A binder for this site on a response regulator receiver protein from Fibrisoma had to handle mixed chemistry. Leucine, phenylalanine and methionine shared a largely helical surface with histidines and charged side chains. Covering nonpolar groups is generally favorable, but covering polar ones strips away their water, a cost that suitable partners must repay.

Target sequence: MTAFVPTVLTPLIYVIDDDQDDCLFVKMALSHHYQHCVVRTFQDGSSLLTHLTHQLDVRLPDLLVLDLDMPILTGFELLTFLKKNSEYKTIPIVVVTGLEQKEAMERCLALGAAAYLPKKIVYHKPSATVDCLKPYWSSLGSQPLSAQFLDVQDLPSN

Starting minibinder, 68 residues long: MSLEELLKQVPPEEREIILEVAKEIKKYKEDPTPENFDAALKEYEKLMENDKIYQELKIRIMRVVLKQ

Co-folded model of the target and the binder:
């Protein structure tokens, strides 16, 4: 008979946006509401892809929040890459963007985004950020705060 | 609207909360360590939990503070 060690899963959320201020807004809103949530922010797609391909967080994120309007590697290109990969396509991706064009929305949903949400709604206030994003992450391990409160969520991996 | 203009709408005794969150966010943006994030988050929480400043004003303040 094998003994089971209970596993506590801390929500892990990635936010990709070249606007550091939007990243910080989301990180603060989520960190205030979920004191044991790990939020990692990325200013460009290459830093995200490096983090994922080197497996710097032992596991995949429970949610990826993606802005479309980024220099060099656009959010469309990043979404396409992630959803073509058999491992990464399982990550729920919510697009949060200032682009309010119907064509962009239709393209993102066709590429496999779970949702397309305007920044003006999601980033209206911290509670809106939480309410808009929470339905899209798989949160098997929402656990008591004290067991999982660590400073690691802001450290560079490795 | 500038932070100075927004502060005029804040009761004088509550203005220190805003100046502290602005200071700690600036520190974090200049040196993004976990300690500096935790300090900024602590001041952010004091602002968001304050019951003497309108919620919409807090949000406008934070937009300006984050853009500094």
């Amino acid at each position: 008979m094998t003994a089971f060690v209970p596993t506590v899963l801390t929500p892990l959320i990635y936010v990709i946006d070249d606007d550091q201020d939007d990243c910080l807004f989301v990180k603060m809103a989520l960190s205030h509401h979920y004191q044991h949530c790990v939020v990692r922010t990325f200013q460009d797609g290459s830093s995200l892809l490096t983090h994922l391909t080197h497996q710097l967080d032992v596991r995949l994120p429970d949610l990826l929040v993606l802005d479309l309007d980024m220099p060099i590697l656009t959010g469309f290109e990043l979404l396409t890459f992630l959803k073509k990969n058999s491992e990464y396509k399982t990550i729920p991706i919510v697009v949060v963007t200032g682009l309010e064009q119907k064509e962009a929305m239709e393209r993102c949903l066709a590429l496999g985004a779970a949702a397309y949400l305007p920044k003006k709604i999601v980033y209206h206030k911290p509670s809106a950020t939480v309410d808009c994003l929470k339905p899209y992450w798989s949160s098997l391990g929402s656990q008591p705060l004290s067991a999982q409160f660590l400073d690691v969520q802001d450290l560079p991996s490795n | 609207m500038s932070l100075e203009e927004l502060l005029k709408q804040v009761p004088p005794e509550e203005r220190e909360i805003i100046l502290e969150v602005a200071k700690e966010i600036k520190k974090y943006k200049e040196d993004p360590t976990p300690e500096n994030f935790d300090a900024a988050l602590k001041e952010y929480e004091k602002l968001m939990e304050n019951d003497k400043i309108y919620q919409e004003l807090k949000i406008r303040i934070m937009r300006v503070v984050l853009k500094q």

All structures and outcomes here were computed by a prediction model, and none was measured in an assay. Each mutant was compared with its parent, the best design up to that point.

## Lys67 to Arg

The binder's Lys67, on helix 4, formed a salt bridge with the target's Asp19 and lay against its Asp21. With arginine there, the mutant was predicted to bind more weakly and was set aside. It could not be placed reliably on the target, so the contacts gave no reason why keeping the positive charge was insufficient.

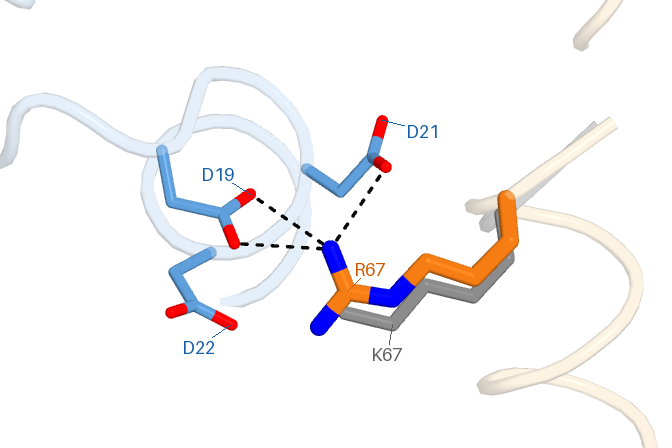
Lys67 to Arg near target Asp19, Asp21 and Asp22, with the old side chain in gray, the new one in orange and target residues in blue. Dashes in these pictures mark polar contacts in a single prediction; the text counts only contacts that most of the models share.

## Tyr44 to Phe

On binder helix 3, Tyr44 rested against target Met28 and His32. Removing its hydroxyl was predicted to be damaging, and tyrosine stayed. Phenylalanine kept those contacts and added target Pro126, while binder Lys67 gained a salt bridge with target Asp22, so the contacts did not explain the result.

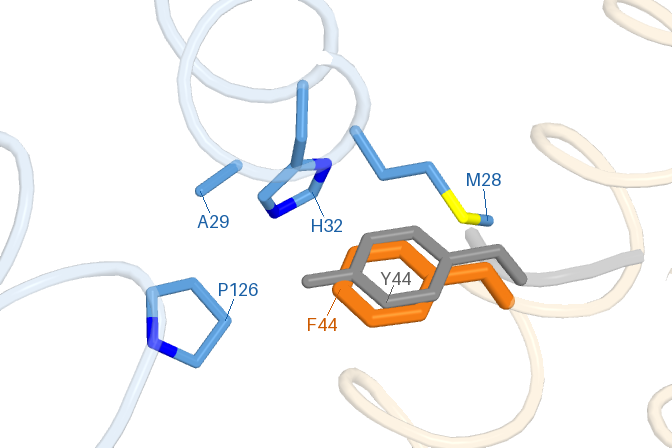
Tyr44 to Phe beside target Met28, Ala29, His32 and Pro126.

## Ile59 to Ala

Ile59, on binder helix 4, packed against target Lys125. Trimming it to alanine gave weaker predicted binding, and the parent was retained. Ala59 only grazed target His124, and binder Lys67 lost its packing on target Asp21. Lysine has a long hydrocarbon stem, which isoleucine probably covered better than a methyl group could.

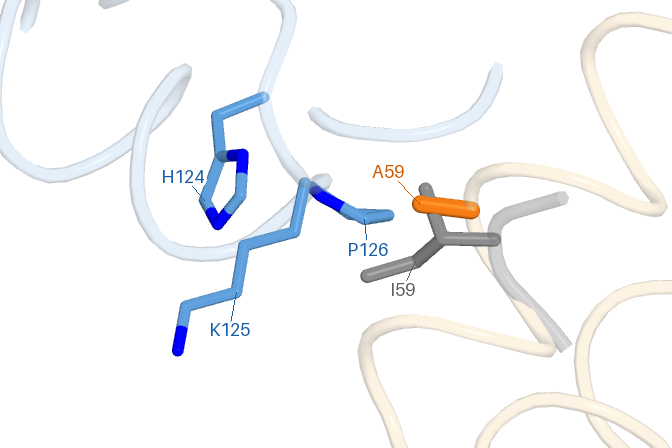
Ile59 to Ala near target His124, Lys125 and Pro126.

## Ala40 to Ser

This mutation added a hydroxyl to binder Ala40, a helix 3 residue that just brushed target Met28. The mutant was predicted to bind more weakly and was dropped. Serine made the same faint contact, but neighboring Leu41 no longer packed on Met28. A polar group with less preference for helices may have disturbed the local packing.

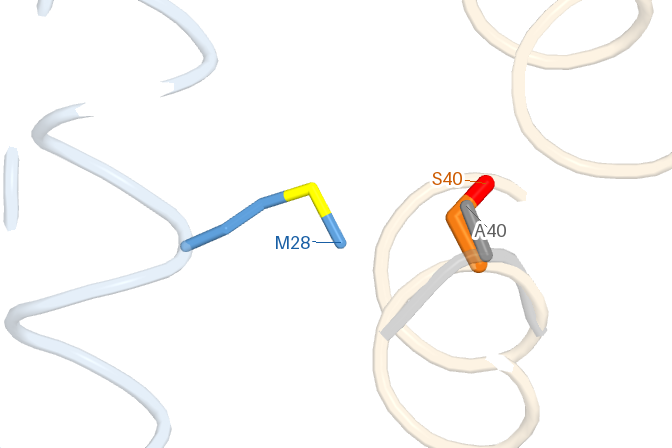
Ala40 to Ser next to target Met28.

## Lys67 to Asn

A shorter, neutral amide replaced the binder lysine that paired with target Asp19 and touched Asp21. The change was predicted to be damaging, so Lys67 remained. Asn67 scarcely reached Asp21 and made no salt bridge, which may have contributed, although the arginine mutant had suggested that charge was not the whole explanation.

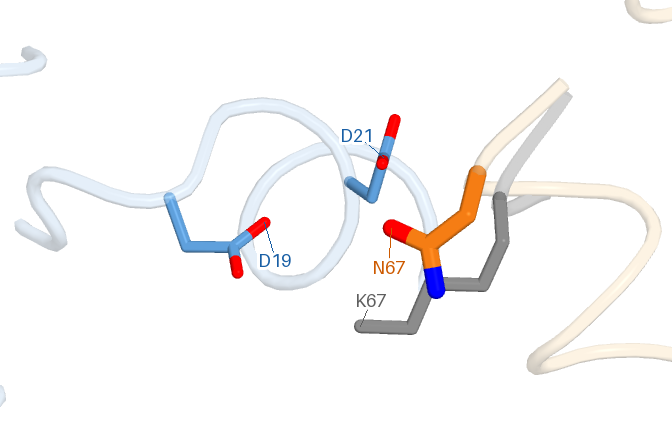
Lys67 to Asn near target Asp19 and Asp21.

## Glu49 to Asp

Glu49, on binder helix 3, lay against target His32, and aspartate offered the same charge on a side chain one carbon shorter. This mutant was predicted to bind more tightly and became the parent. Asp49 formed a hydrogen bond with His32, probably because the shorter reach put its carboxylate in a better position to meet a ring nitrogen.

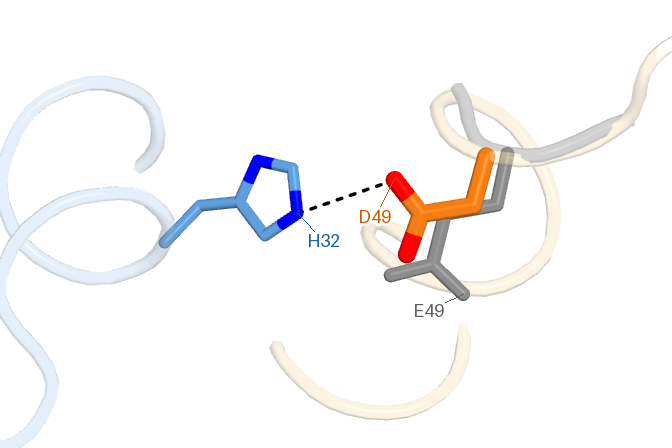
Glu49 to Asp beside target His32.

## Glu45 to Ser

One helical turn away, binder Glu45 still packed against target His32, though it no longer made the hydrogen bond present in the starting design. Serine was predicted to be advantageous here and was carried forward with Asp49. Ser45 hydrogen-bonded to His32, and binder Met48 now packed against that histidine too. The small side chain may have supplied a polar partner while leaving room for methionine.

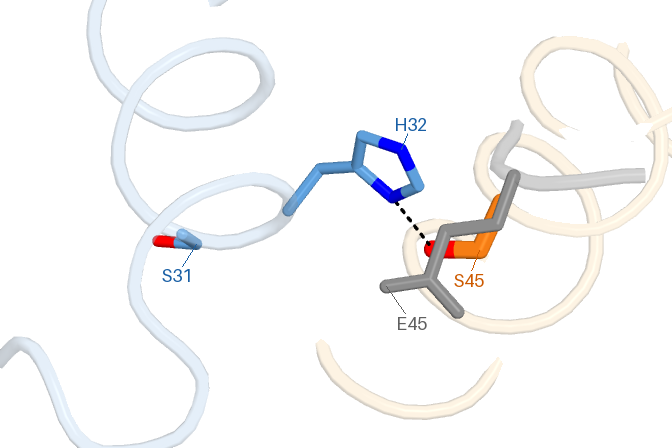
Glu45 to Ser beside target Ser31 and His32.

## Lys67 to Arg, with Ser45 and Asp49

In the updated parent, binder Lys67 lacked its salt bridge and only skimmed target Asp21. Arginine was predicted to be tolerated, with binding about unchanged, and the parent was kept. Arg67 made the same marginal contact. The position seemed to matter less now, a reminder that a mutation's effect can depend on the surrounding sequence.

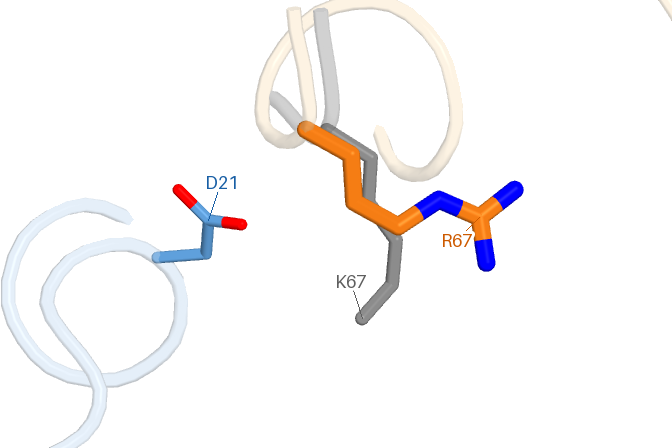
Lys67 to Arg near target Asp21.

## Ile59 to Ala, with Ser45 and Asp49

Binder Ile59 still rested on target Lys125 when alanine was tried in this parent. Once again the mutant was predicted to bind more weakly, and it was not kept. This time Ala59 did pack on Lys125, suggesting that the amount of nonpolar surface mattered beyond simply making contact.

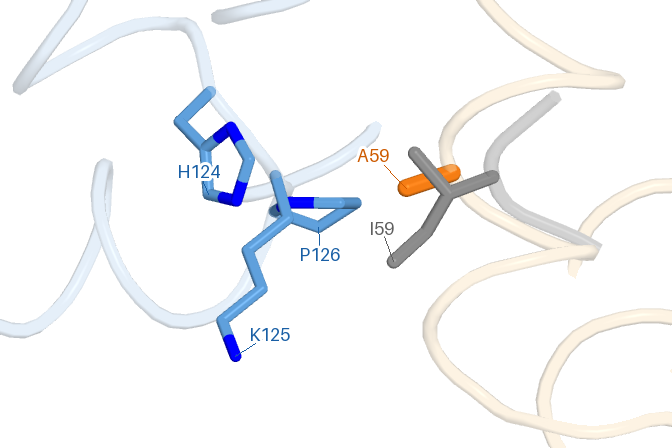
Ile59 to Ala with target His124, Lys125 and Pro126.

## Phe37 to Ile

The ring of Phe37, on binder helix 3, lay across target Lys27, Met28 and Ser31. Exchanging it for isoleucine was predicted to be severely damaging, and phenylalanine stayed. No dependable arrangement of the complex emerged. Both residues are hydrophobic, so the likely loss was the reach and flat shape of the ring.

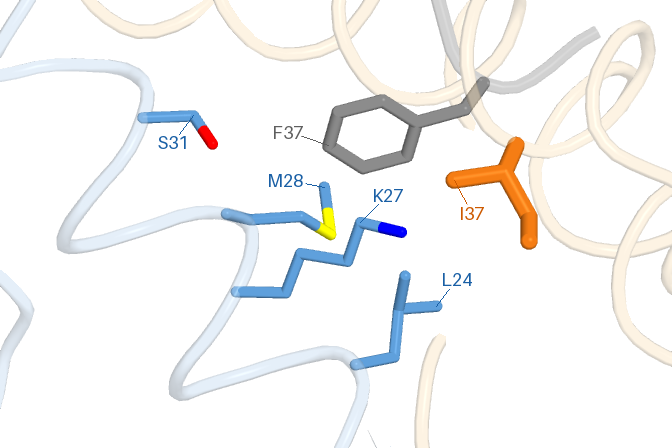
Phe37 to Ile among target Leu24, Lys27, Met28 and Ser31.

## Arg63 to Ile

From binder helix 4, Arg63 hydrogen-bonded to the backbone of target His124. Predicted binding was weaker with isoleucine, so the parent stood. Ile63 made no persistent contact with the target. Its short hydrocarbon side chain could not donate a hydrogen bond, which probably accounted for the loss.

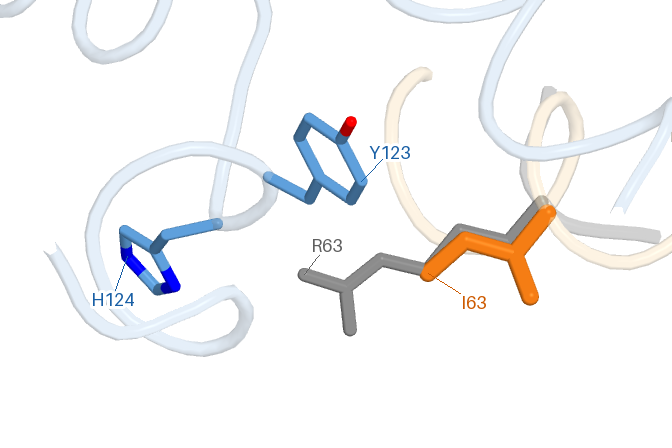
Arg63 to Ile near target Tyr123 and His124.

## Ala40 to Pro

Proline replaced binder Ala40, which touched target Met28 only lightly. The mutant was predicted to bind far more weakly and was discarded. Pro40 had no lasting target contact. Proline lacks the backbone amide hydrogen that helices use for bonding, so it may have distorted helix 3, which carried much of the interface.

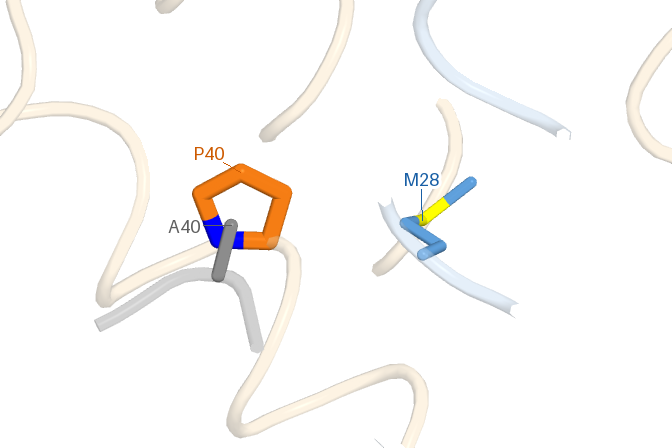
Ala40 to Pro next to target Met28.

## Leu41 to Gly

Binder Leu41 nestled against target Met28, Ser31 and His32, and glycine removed its side chain entirely. Much weaker binding was predicted, and leucine was retained. The model could not settle on a position for this mutant. Lost nonpolar packing and a more flexible helix were both plausible causes.

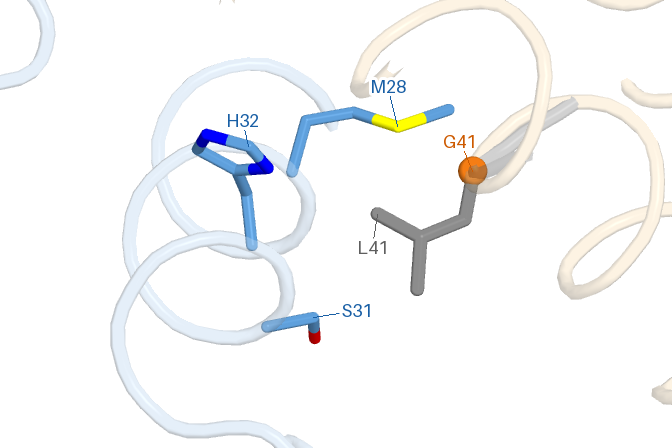
Leu41 to Gly, with the mutant laid onto the parent's pose near target Met28, Ser31 and His32.

## Tyr44 to Asn

Here a small amide replaced binder Tyr44, which still packed on target Met28 and His32. The mutation was predicted to be highly damaging and was left behind. The mutant's placement was uncertain, but asparagine was probably too short and polar to cover the surface that tyrosine had covered.

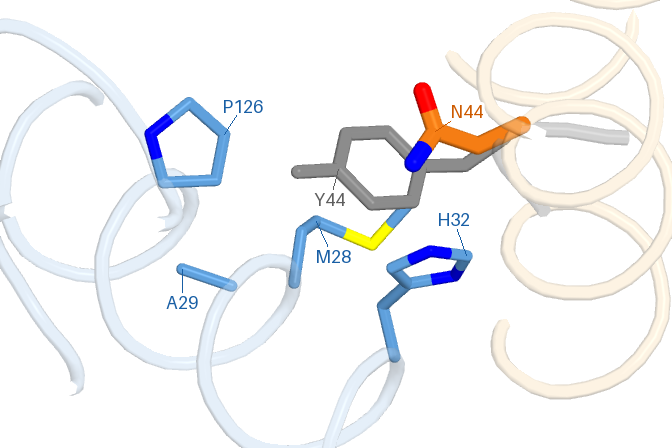
Tyr44 to Asn beside target Met28, Ala29, His32 and Pro126.

## Tyr44 to Arg

Arginine put a long, charged side chain where binder Tyr44 had met target Met28 and His32. This mutant was predicted to bind far more weakly, leaving the parent unchanged. Arg44 packed on Met28 but not His32, and the binder shifted on the target.

Binder Lys29, Gln55 and Ile59 gained contacts with target Gln20, His124 and Phe25, respectively. Meanwhile, binder Ile59 left target Lys125, Leu66 left target Leu24, and Arg63 lost its hydrogen bond to the target backbone. Arginine apparently could not reproduce tyrosine's fit, and the new contacts did not seem to compensate.

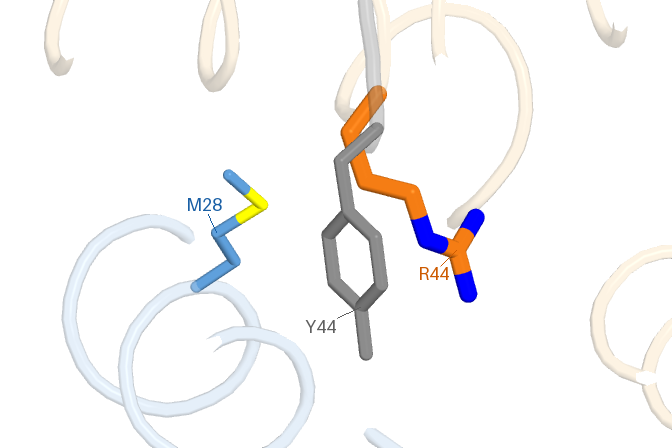
Tyr44 to Arg near target Met28, with the parent binder laid onto the new pose.

## Tyr28 to Leu

Tyr28, on binder helix 2, leaned on target Leu24. With leucine in its place, predicted binding was much weaker, and tyrosine was kept. No reliable pose was found. A smaller aliphatic side chain may have failed to reach Leu24 or to support the binder's own helix packing.

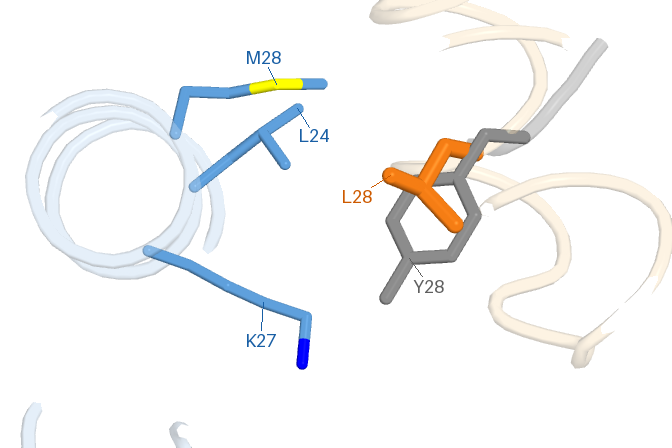
Tyr28 to Leu, with the mutant laid onto the parent's pose near target Leu24, Lys27 and Met28.

## What the predictions favored

The best design carried Glu45 to Ser and Glu49 to Asp. It was predicted to bind far more tightly than the starting design, and its interface was modelled with confidence.

Final sequence: MSLEELLKQVPPEEREIILEVAKEIKKYKEDPTPENFDAALKEYSKLMDNDKIYQELKIRIMRVVLKQ

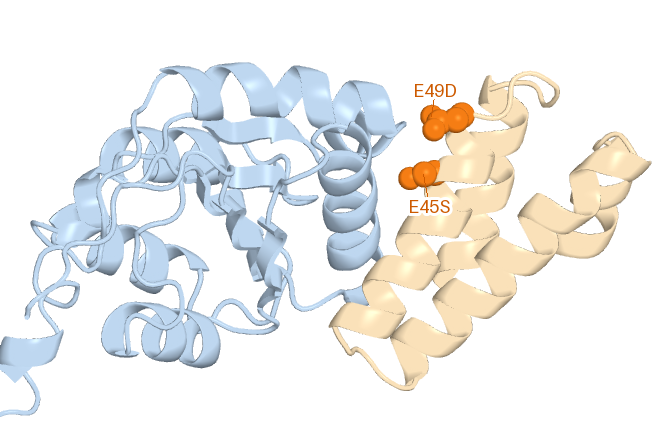
The final complex, with the target in pale blue, the binder in pale orange and the side chains that differ from the start as orange spheres.

The predictions favored large side chains covering the target helix around Leu24 and Met28: the binder's aromatic Tyr28, Phe37 and Tyr44, and its nonpolar Leu41. At position 44, even phenylalanine fell short of tyrosine. Binder Ile25 and Leu66 added nonpolar contacts and Lys29 paired with target Asp21, but none of them was mutated.

Around target His32, the predictions preferred short hydrogen-bonding side chains, binder Ser45 and Asp49, to the longer glutamates, with Met48 packing alongside. Near target His124 and Lys125, they favored a long hydrogen-bond donor at binder position 63 and nonpolar bulk at 59. Binder position 67 accepted arginine once its contact had become marginal.

The changes to avoid, as modelled, were replacing the binder's aromatic residues at the interface, shrinking Leu41 or Ile59, removing the donor at position 63, and putting serine or proline in place of Ala40 within helix 3.